# Varying a minibinder against a YraN family protein

The target is a YraN family protein from Anthocerotibacteraceae.

Target sequence: MTKLPAEQGQSAEVWLAEQLTQQGWQVLARRWHCRWGELDLVLLGEELVVFVEVKARRQVGIDGQGLLAITPAKQRKLIRTAGLFLASREELEQCACRFDVALVGIQEAGFYLHTYISGAFEVAY

Starting binder sequence: DEEEYPEFSEDMMEQFEEAFELIERAKKEGDFEKAFEKFFKKFGPDNKYALRFFKRMYKFFFKQ

Modelled complex:
Amino acid sequence: MTKLPAEQGQSAEVWLAEQLTQQGWQVLARRWHCRWGELDLVLLGEELVVFVEVKARRQVGIDGQGLLAITPAKQRKLIRTAGLFLASREELEQCACRFDVALVGIQEAGFYLHTYISGAFEVAY
Amino acid sequence: DEEEYPEFSEDMMEQFEEAFELIERAKKEGDFEKAFEKFFKKFGPDNKYALRFFKRMYKFFFKQ
Repeated sequence: MTKLPAEQGQSAEVWLAEQLTQQGWQVLARRWHCRWGELDLVLLGEELVVFVEVKARRQVGIDGQGLLAITPAKQRKLIRTAGLFLASREELEQCACRFDVALVGIQEAGFYLHTYISGAFEVAY
Repeated sequence: DEEEYPEFSEDMMEQFEEAFELIERAKKEGDFEKAFEKFFKKFGPDNKYALRFFKRMYKFFFKQ
């Protein structure tokens, strides 16, 4: 039995960041953390800041939809942690923001983007 | 090594926590204007980080 790299999720974050940069997104931060939590990936587009939760799995199942759910407790943590990030970056004050989820598959050939959900949970709730 | 995130002092982190609790309570009670009043009375207009955080939390919790 071959060990999986212990840092698969971190490697998937770097890989995904590179893919999104090629599509024109600017990466503002990776694994930004504070006492309240961690933000996997923070992107900037046209006056839009996107916080992407990155999930990496070797076996995604039929559609992976259950893996994309973010619990209310996790949503609360992401929201308040994102608030700290935004408070620290005055230049982003006028940007809208959105929370996304990416499911990255792991194969022997490397990573692939299995599913990407824009607006994975409603920010107002 | 690295310097960290966040660069906020413990006092500032306590202020952020209080601001977050005000917003959460306002969400449950449906009175965000009262939460703004309490926030400004407690923190004043000169705490730009707390204000920026509070405004963003308001958007997260009260925008439909």

Every structure and binding outcome here is a computed prediction, and none is a measurement.

## 1. What does Y5Q+P6L+E17D do to the starting design?

Prediction: The variant comes out about level, so the starting design remains the baseline.

In the binder's opening loop, Q5 touches the target's W32 as tyrosine did, and L6 reaches the target's S88. On helix 1, D17 stays against target W36, hydrogen bonds to it, and forms salt bridges with target R35 and R80. These extra contacts bring no net gain.

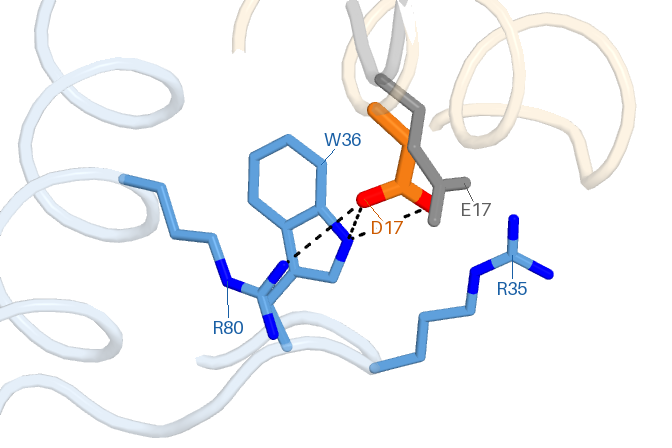
E17D near target R35, W36 and R80, with the old side chain in gray, the new one in orange and target residues in blue. Throughout, dashed lines are the polar contacts of just the one model drawn; the discussion ignores those that don't recur across predictions.

## 2. How does M13Y, on helix 1, fare?

Prediction: It is predicted to bind more tightly and becomes the baseline.

Methionine lay against the target's R35, W36 and L84. Tyrosine keeps that company and adds a hydrogen bond to the R35 backbone. The site seems to suit a ring that covers nonpolar surface while offering a polar tip.

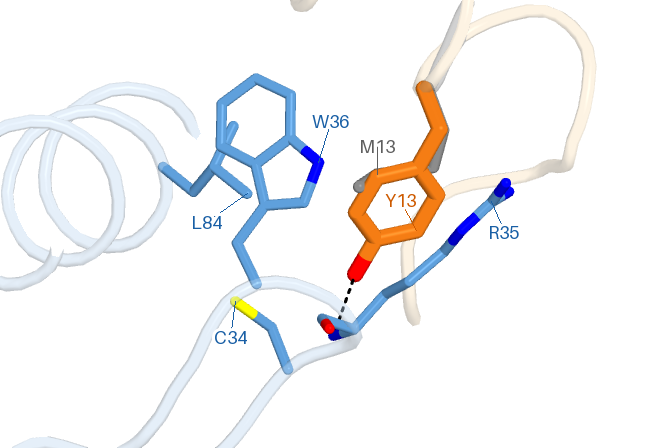
M13Y with target C34, R35, W36 and L84.

## 3. What happens with F61N, on helix 3?

Prediction: The mutation is predicted to weaken binding and is dropped.

F61 rested on the target's I79, whereas asparagine only grazes target V123, A124 and Y125. The binder's R56 also loses touch with target C97. A small amide is probably a poor substitute for a ring on this greasy surface.

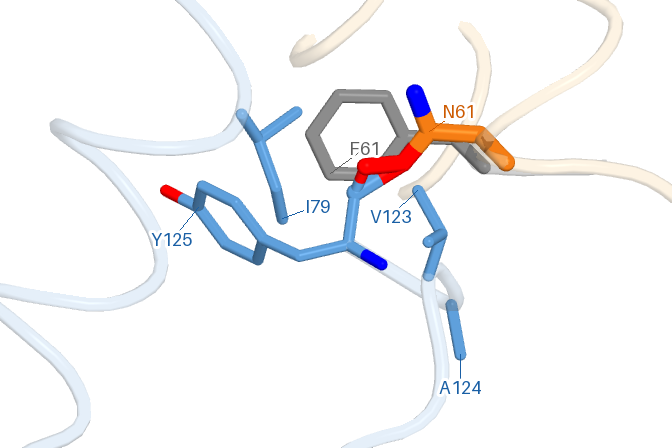
F61N with target I79, V123, A124 and Y125.

## 4. What is the effect of Y13S?

Prediction: It falls far behind the baseline in the prediction, and Y13 stays.

Serine still touches target R35 and W36 but loses L84 and the hydrogen bond to the R35 backbone. Farther off, the salt bridge from binder R52 to target E90 disappears. Both residues have a hydroxyl, so tyrosine's reach and bulk are likely what make it useful here.

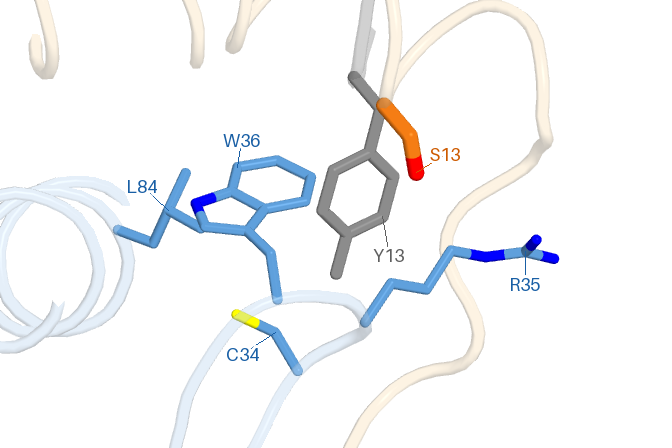
Y13S with target C34, R35, W36 and L84.

## 5. How does E4N+E10D+F53Y compare?

Prediction: This variant comes out ahead in the prediction, and all three mutations enter the baseline.

Loop position 4 has no lasting hold on the target either way, and D10 preserves the salt bridge E10 made with target R35. On helix 3, Y53 keeps phenylalanine's contacts with target W36, G83 and L84, adds A87, and hydrogen bonds to the R80 backbone. That bond is a plausible source of the gain, though this variant cannot separate the three changes.

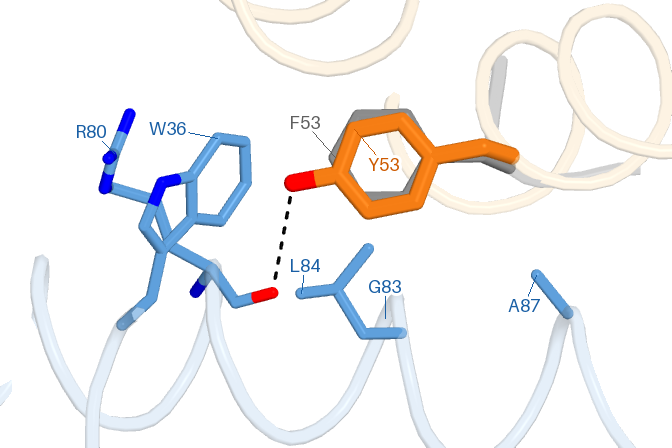
F53Y with target W36, R80, G83, L84 and A87.

## 6. What does K59S+F60Y do on helix 3?

Prediction: The pair is predicted to bind more weakly and is not kept.

K59 only brushed the target's E93, and serine drops even that. Y60 still sits among target I79, C97, F99 and V123 but loses L86, while binder R56 gives up its hydrogen bond to the target's L92 backbone. A hydroxyl may be unwelcome in so nonpolar a pocket, although K59S could share the cost.

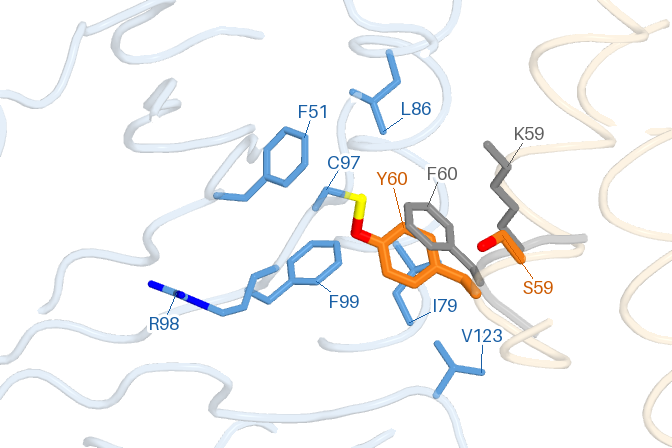
F60Y and K59S with target F51, I79, L86, C97, R98, F99 and V123.

## 7. Where does F16H+Y53F+Q64K land?

Prediction: It is predicted to weaken binding sharply, leaving the baseline unchanged.

Restoring F53 removes the hydrogen bond to the target's R80 backbone. On helix 1, H16 meets target W36 and L84 as phenylalanine did, but with a smaller, more polar ring. K64 loses a faint contact at the binder's tail. The missing bond and the added polarity could both matter.

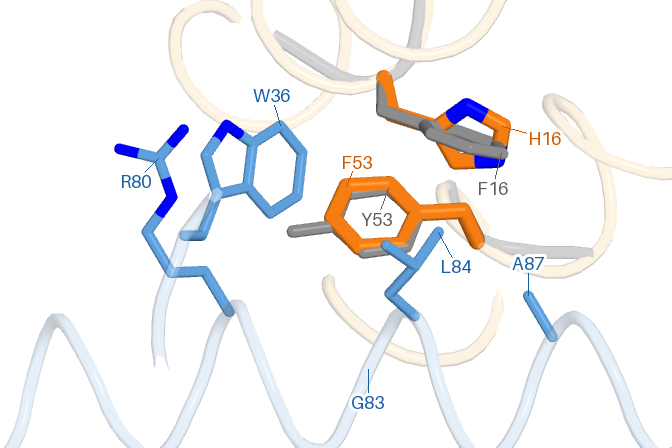
Y53F and F16H with target W36, R80, G83, L84 and A87.

## 8. What comes of E2P+E17D+R52K?

Prediction: The variant comes out behind in the prediction and is set aside.

Position 2 makes no regular contact before or after. D17 matches the baseline's E17, touching target W36 and pairing with R80. On helix 3, K52 retains the salt bridge to target E90 but loses arginine's hydrogen bond to the A87 backbone. Arginine's branched head can serve several partners at once, which may explain the difference, though R52K is not tested alone.

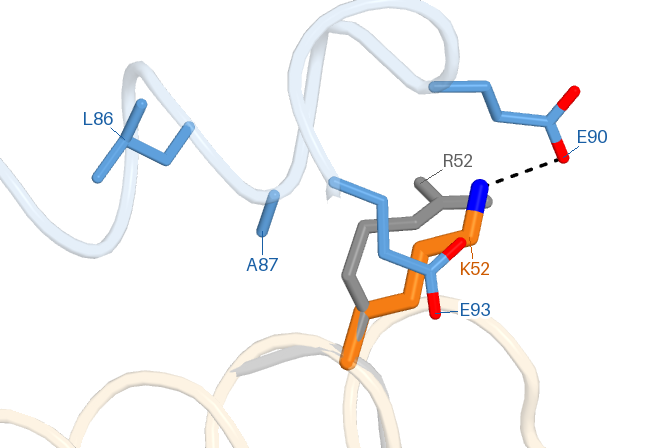
R52K with target L86, A87, E90 and E93.

## 9. How does the binder respond to F8N+E17W+K63F?

Prediction: It is predicted to bind much more weakly, so none of these mutations is kept.

F8, in the opening loop, lay against the target's L84 and S88, and asparagine lets go of both. W17 touches target W36 and R80 but has no charge to sustain the salt bridge. Position 63 stays out of the interface. Losing either the ring at 8 or the acid at 17 could contribute.

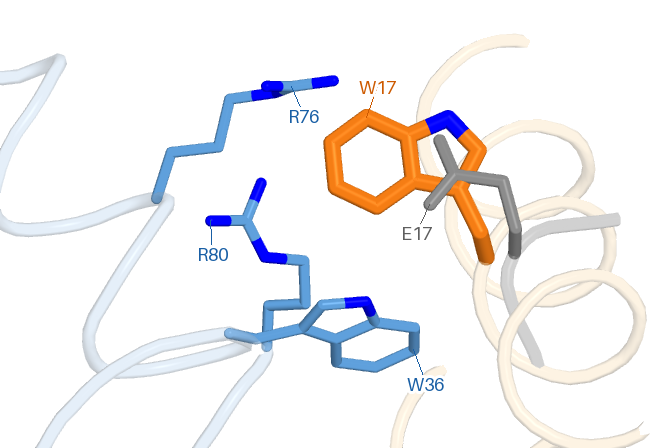
E17W with target W36, R76 and R80.

## 10. What about Y53K+R56H+F61Y, all on helix 3?

Prediction: This combination lands far behind in the prediction and is discarded.

K53 retains only target A87, abandoning W36, G83, L84 and the bond to R80. The shorter H56 touches target L86 and E93 but lacks arginine's hydrogen bonds to the L92 and C95 backbones. Y61 settles more firmly against target I79 and V123, and binder Q64 bonds to the C97 backbone. Those gains apparently cannot offset the losses in the middle of the helix.

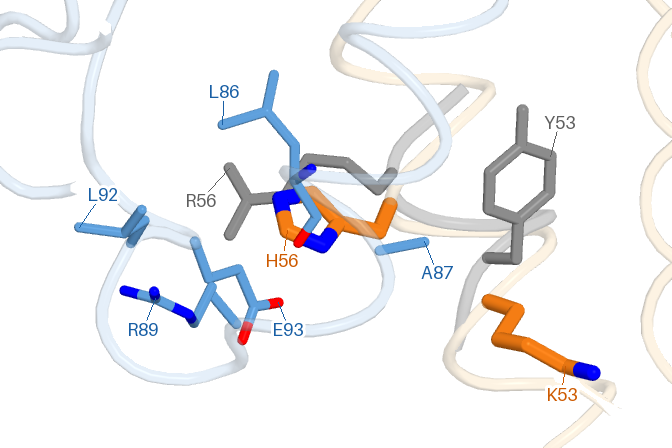
R56H and Y53K with target L86, A87, R89, L92 and E93, the old binder overlaid on the new pose.

## 11. What does Y5G+F8Y do in the opening loop?

Prediction: It is predicted to strengthen binding and becomes the baseline.

Y5 had no persistent contact in the previous baseline, while G5 forms a backbone-to-backbone hydrogen bond with target H33. Y8 stays against target L84 and adds hydrogen bonds to the L84 and S88 backbones. Nearby, binder E2 forms a salt bridge with target R31, and binder E3 pairs its backbone with that of R31.

Glycine's flexibility may let the loop lie along the target while tyrosine fastens it down. The credit belongs to the pair.

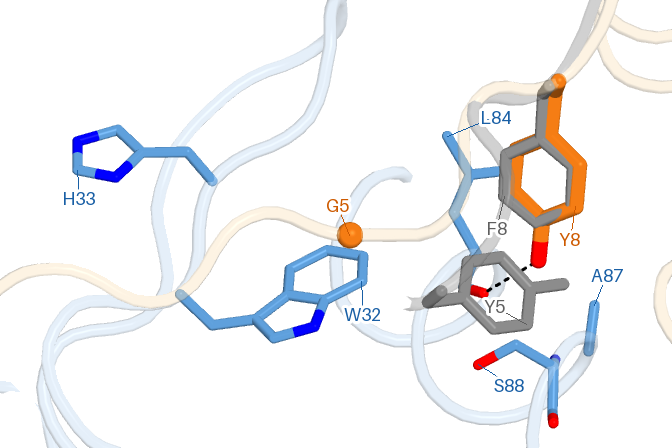
F8Y and Y5G with target W32, H33, L84, A87 and S88.

## 12. How does D1S+E17D+K34T fare?

Prediction: Predicted binding is essentially unchanged, and the baseline stands.

The binder's first residue trades a glancing contact with target R30 for one with R31. Position 34, on helix 2, stays clear of the target, and D17 preserves the contacts with target W36 and R80. Little changes at the interface, which fits the outcome.

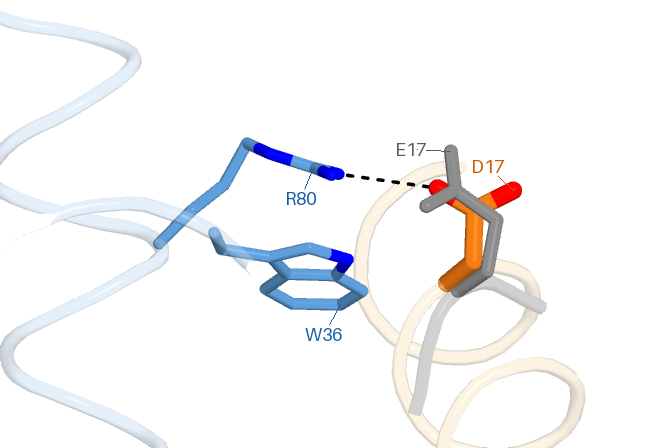
E17D with target W36 and R80.

## 13. What does E17D do by itself?

Prediction: It ties with the baseline in the prediction, so E17 stays.

Aspartate is one carbon shorter than glutamate, yet it still rests on target W36 and forms the salt bridge with R80. Either acid seems to serve.

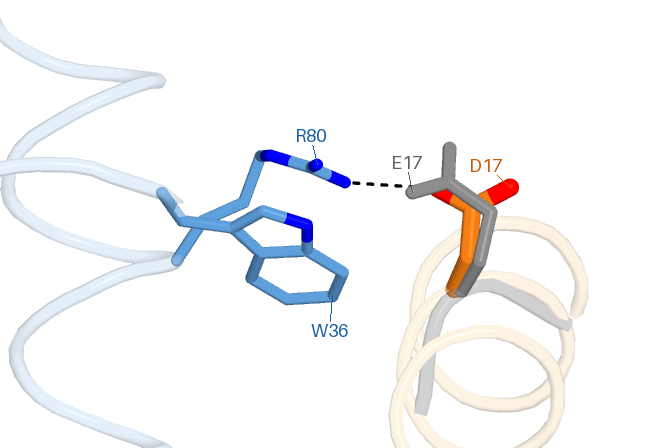
E17D alone, beside target W36 and R80.

## 14. What is the effect of Y53W?

Prediction: The variant is predicted to bind far more weakly and is dropped.

Tryptophan still meets target W36, G83 and L84 and adds A87, but the hydrogen bond to the R80 backbone is gone. Binder Y49 loses target A87, and binder F61 loses Y125. Besides lacking tyrosine's hydroxyl, the larger ring may disturb how helix 3 sits.

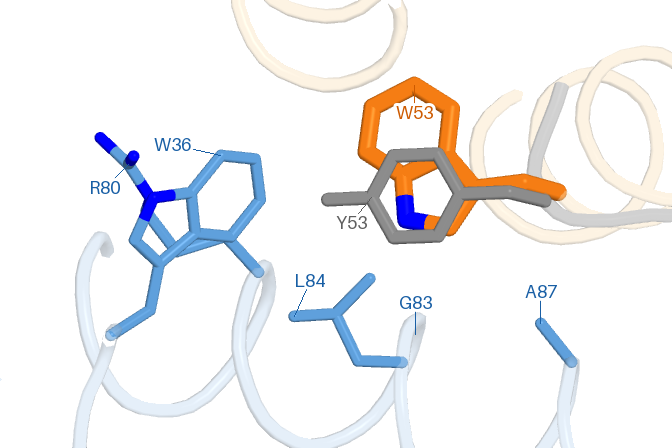
Y53W with target W36, R80, G83, L84 and A87.

## 15. How does E24I, on helix 1, compare?

Prediction: It comes out roughly even and is not carried forward.

Isoleucine gives up the salt bridge to the target's R76, while binder F61 gains a contact with target I79. The bridge may be worth little, as is common for charge pairs exposed to water, or the new contact may compensate.

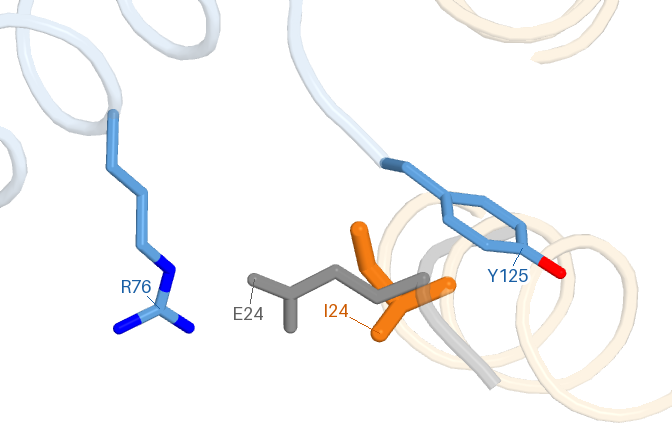
E24I with target R76 and Y125.

## 16. What happens with E17D+F60L?

Prediction: The pair is predicted to weaken binding, and the baseline holds.

D17 keeps its usual contacts. L60 still reaches target L86, C97 and V123 but loses I79, A82 and F99, and binder Y8 slips off target L84. Since E17D alone was neutral on this baseline, F60L is the likely cause. Leucine is nonpolar but appears too small to fill the pocket.

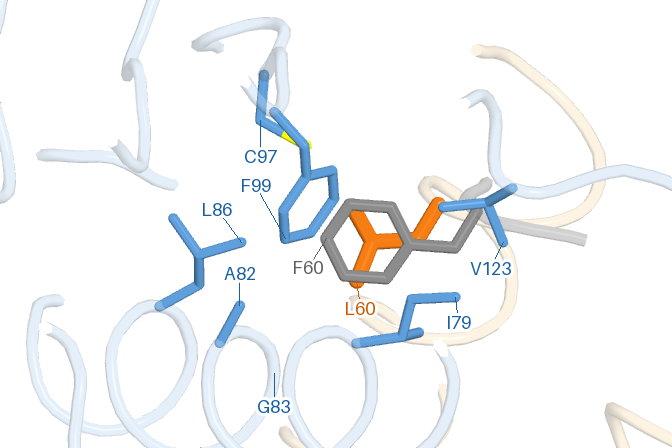
F60L with target I79, A82, G83, L86, C97, F99 and V123.

## 17. What does Y53K do by itself?

Prediction: It is predicted to weaken binding greatly, so Y53 stays.

Lysine touches target A87 and hydrogen bonds to its backbone, but leaves W36, G83, L84 and R80. Binder Y8 also loses its bonds to the target's L84 and S88 backbones. A flexible, charged chain seems unable to replace the ring, and this mutation is enough for a large predicted loss without its partners from variant 10.

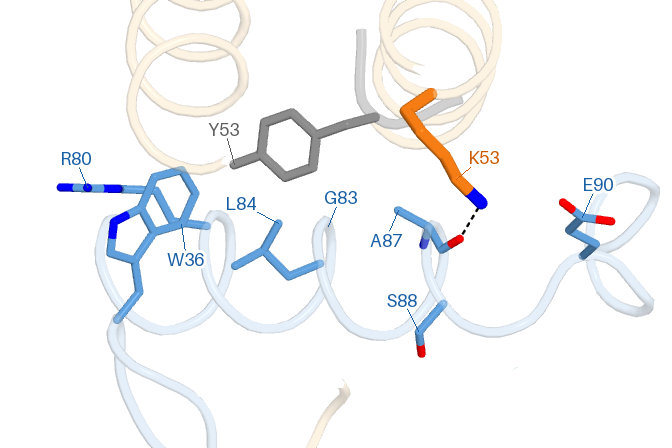
Y53K with target W36, R80, G83, L84, A87, S88 and E90.

## The best design and what the target wants

The best design is variant 11, which carries E4N+Y5G+F8Y+E10D+M13Y+F53Y. It is predicted to bind far more tightly than the start, and its modelled interface is confident.

Final binder sequence: DEENGPEYSDDMYEQFEEAFELIERAKKEGDFEKAFEKFFKKFGPDNKYALRYFKRMYKFFFKQ

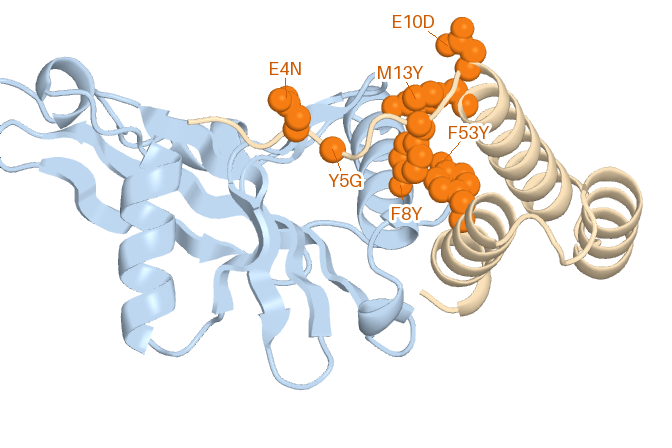
The final complex, with the target in pale blue, the binder in pale orange and side chains that differ from the start as orange spheres.

The predictions favor aromatic residues around the target's W36 and L84, especially tyrosines whose hydroxyls can reach its backbone. Binder Y13 bonds to R35, Y53 to R80, and Y8 to L84 and S88, with F16 adding nonpolar cover. Y13 has the support of single mutations, as does Y53 over tryptophan or lysine. Y8 was favored together with G5, in a loop that pairs with the target's backbone at R31 and H33.

The nonpolar patch around target I79, L86, C97, F99 and V123 appears to prefer phenylalanine at binder position 60, with another ring beside it at 61. Arginines at 52 and 56 supply backbone hydrogen bonds, though their replacements were only tried in combinations. Acids at 10 and 17 complement target R35 and R80, and either acid works at 17. The acid at 24 looks dispensable.

The predictions argue against serine at 13, tryptophan or lysine at 53, asparagine at 61 and, less directly, leucine or tyrosine at 60. They favor rings sized to their sites, with a hydroxyl where the target's backbone offers it a partner.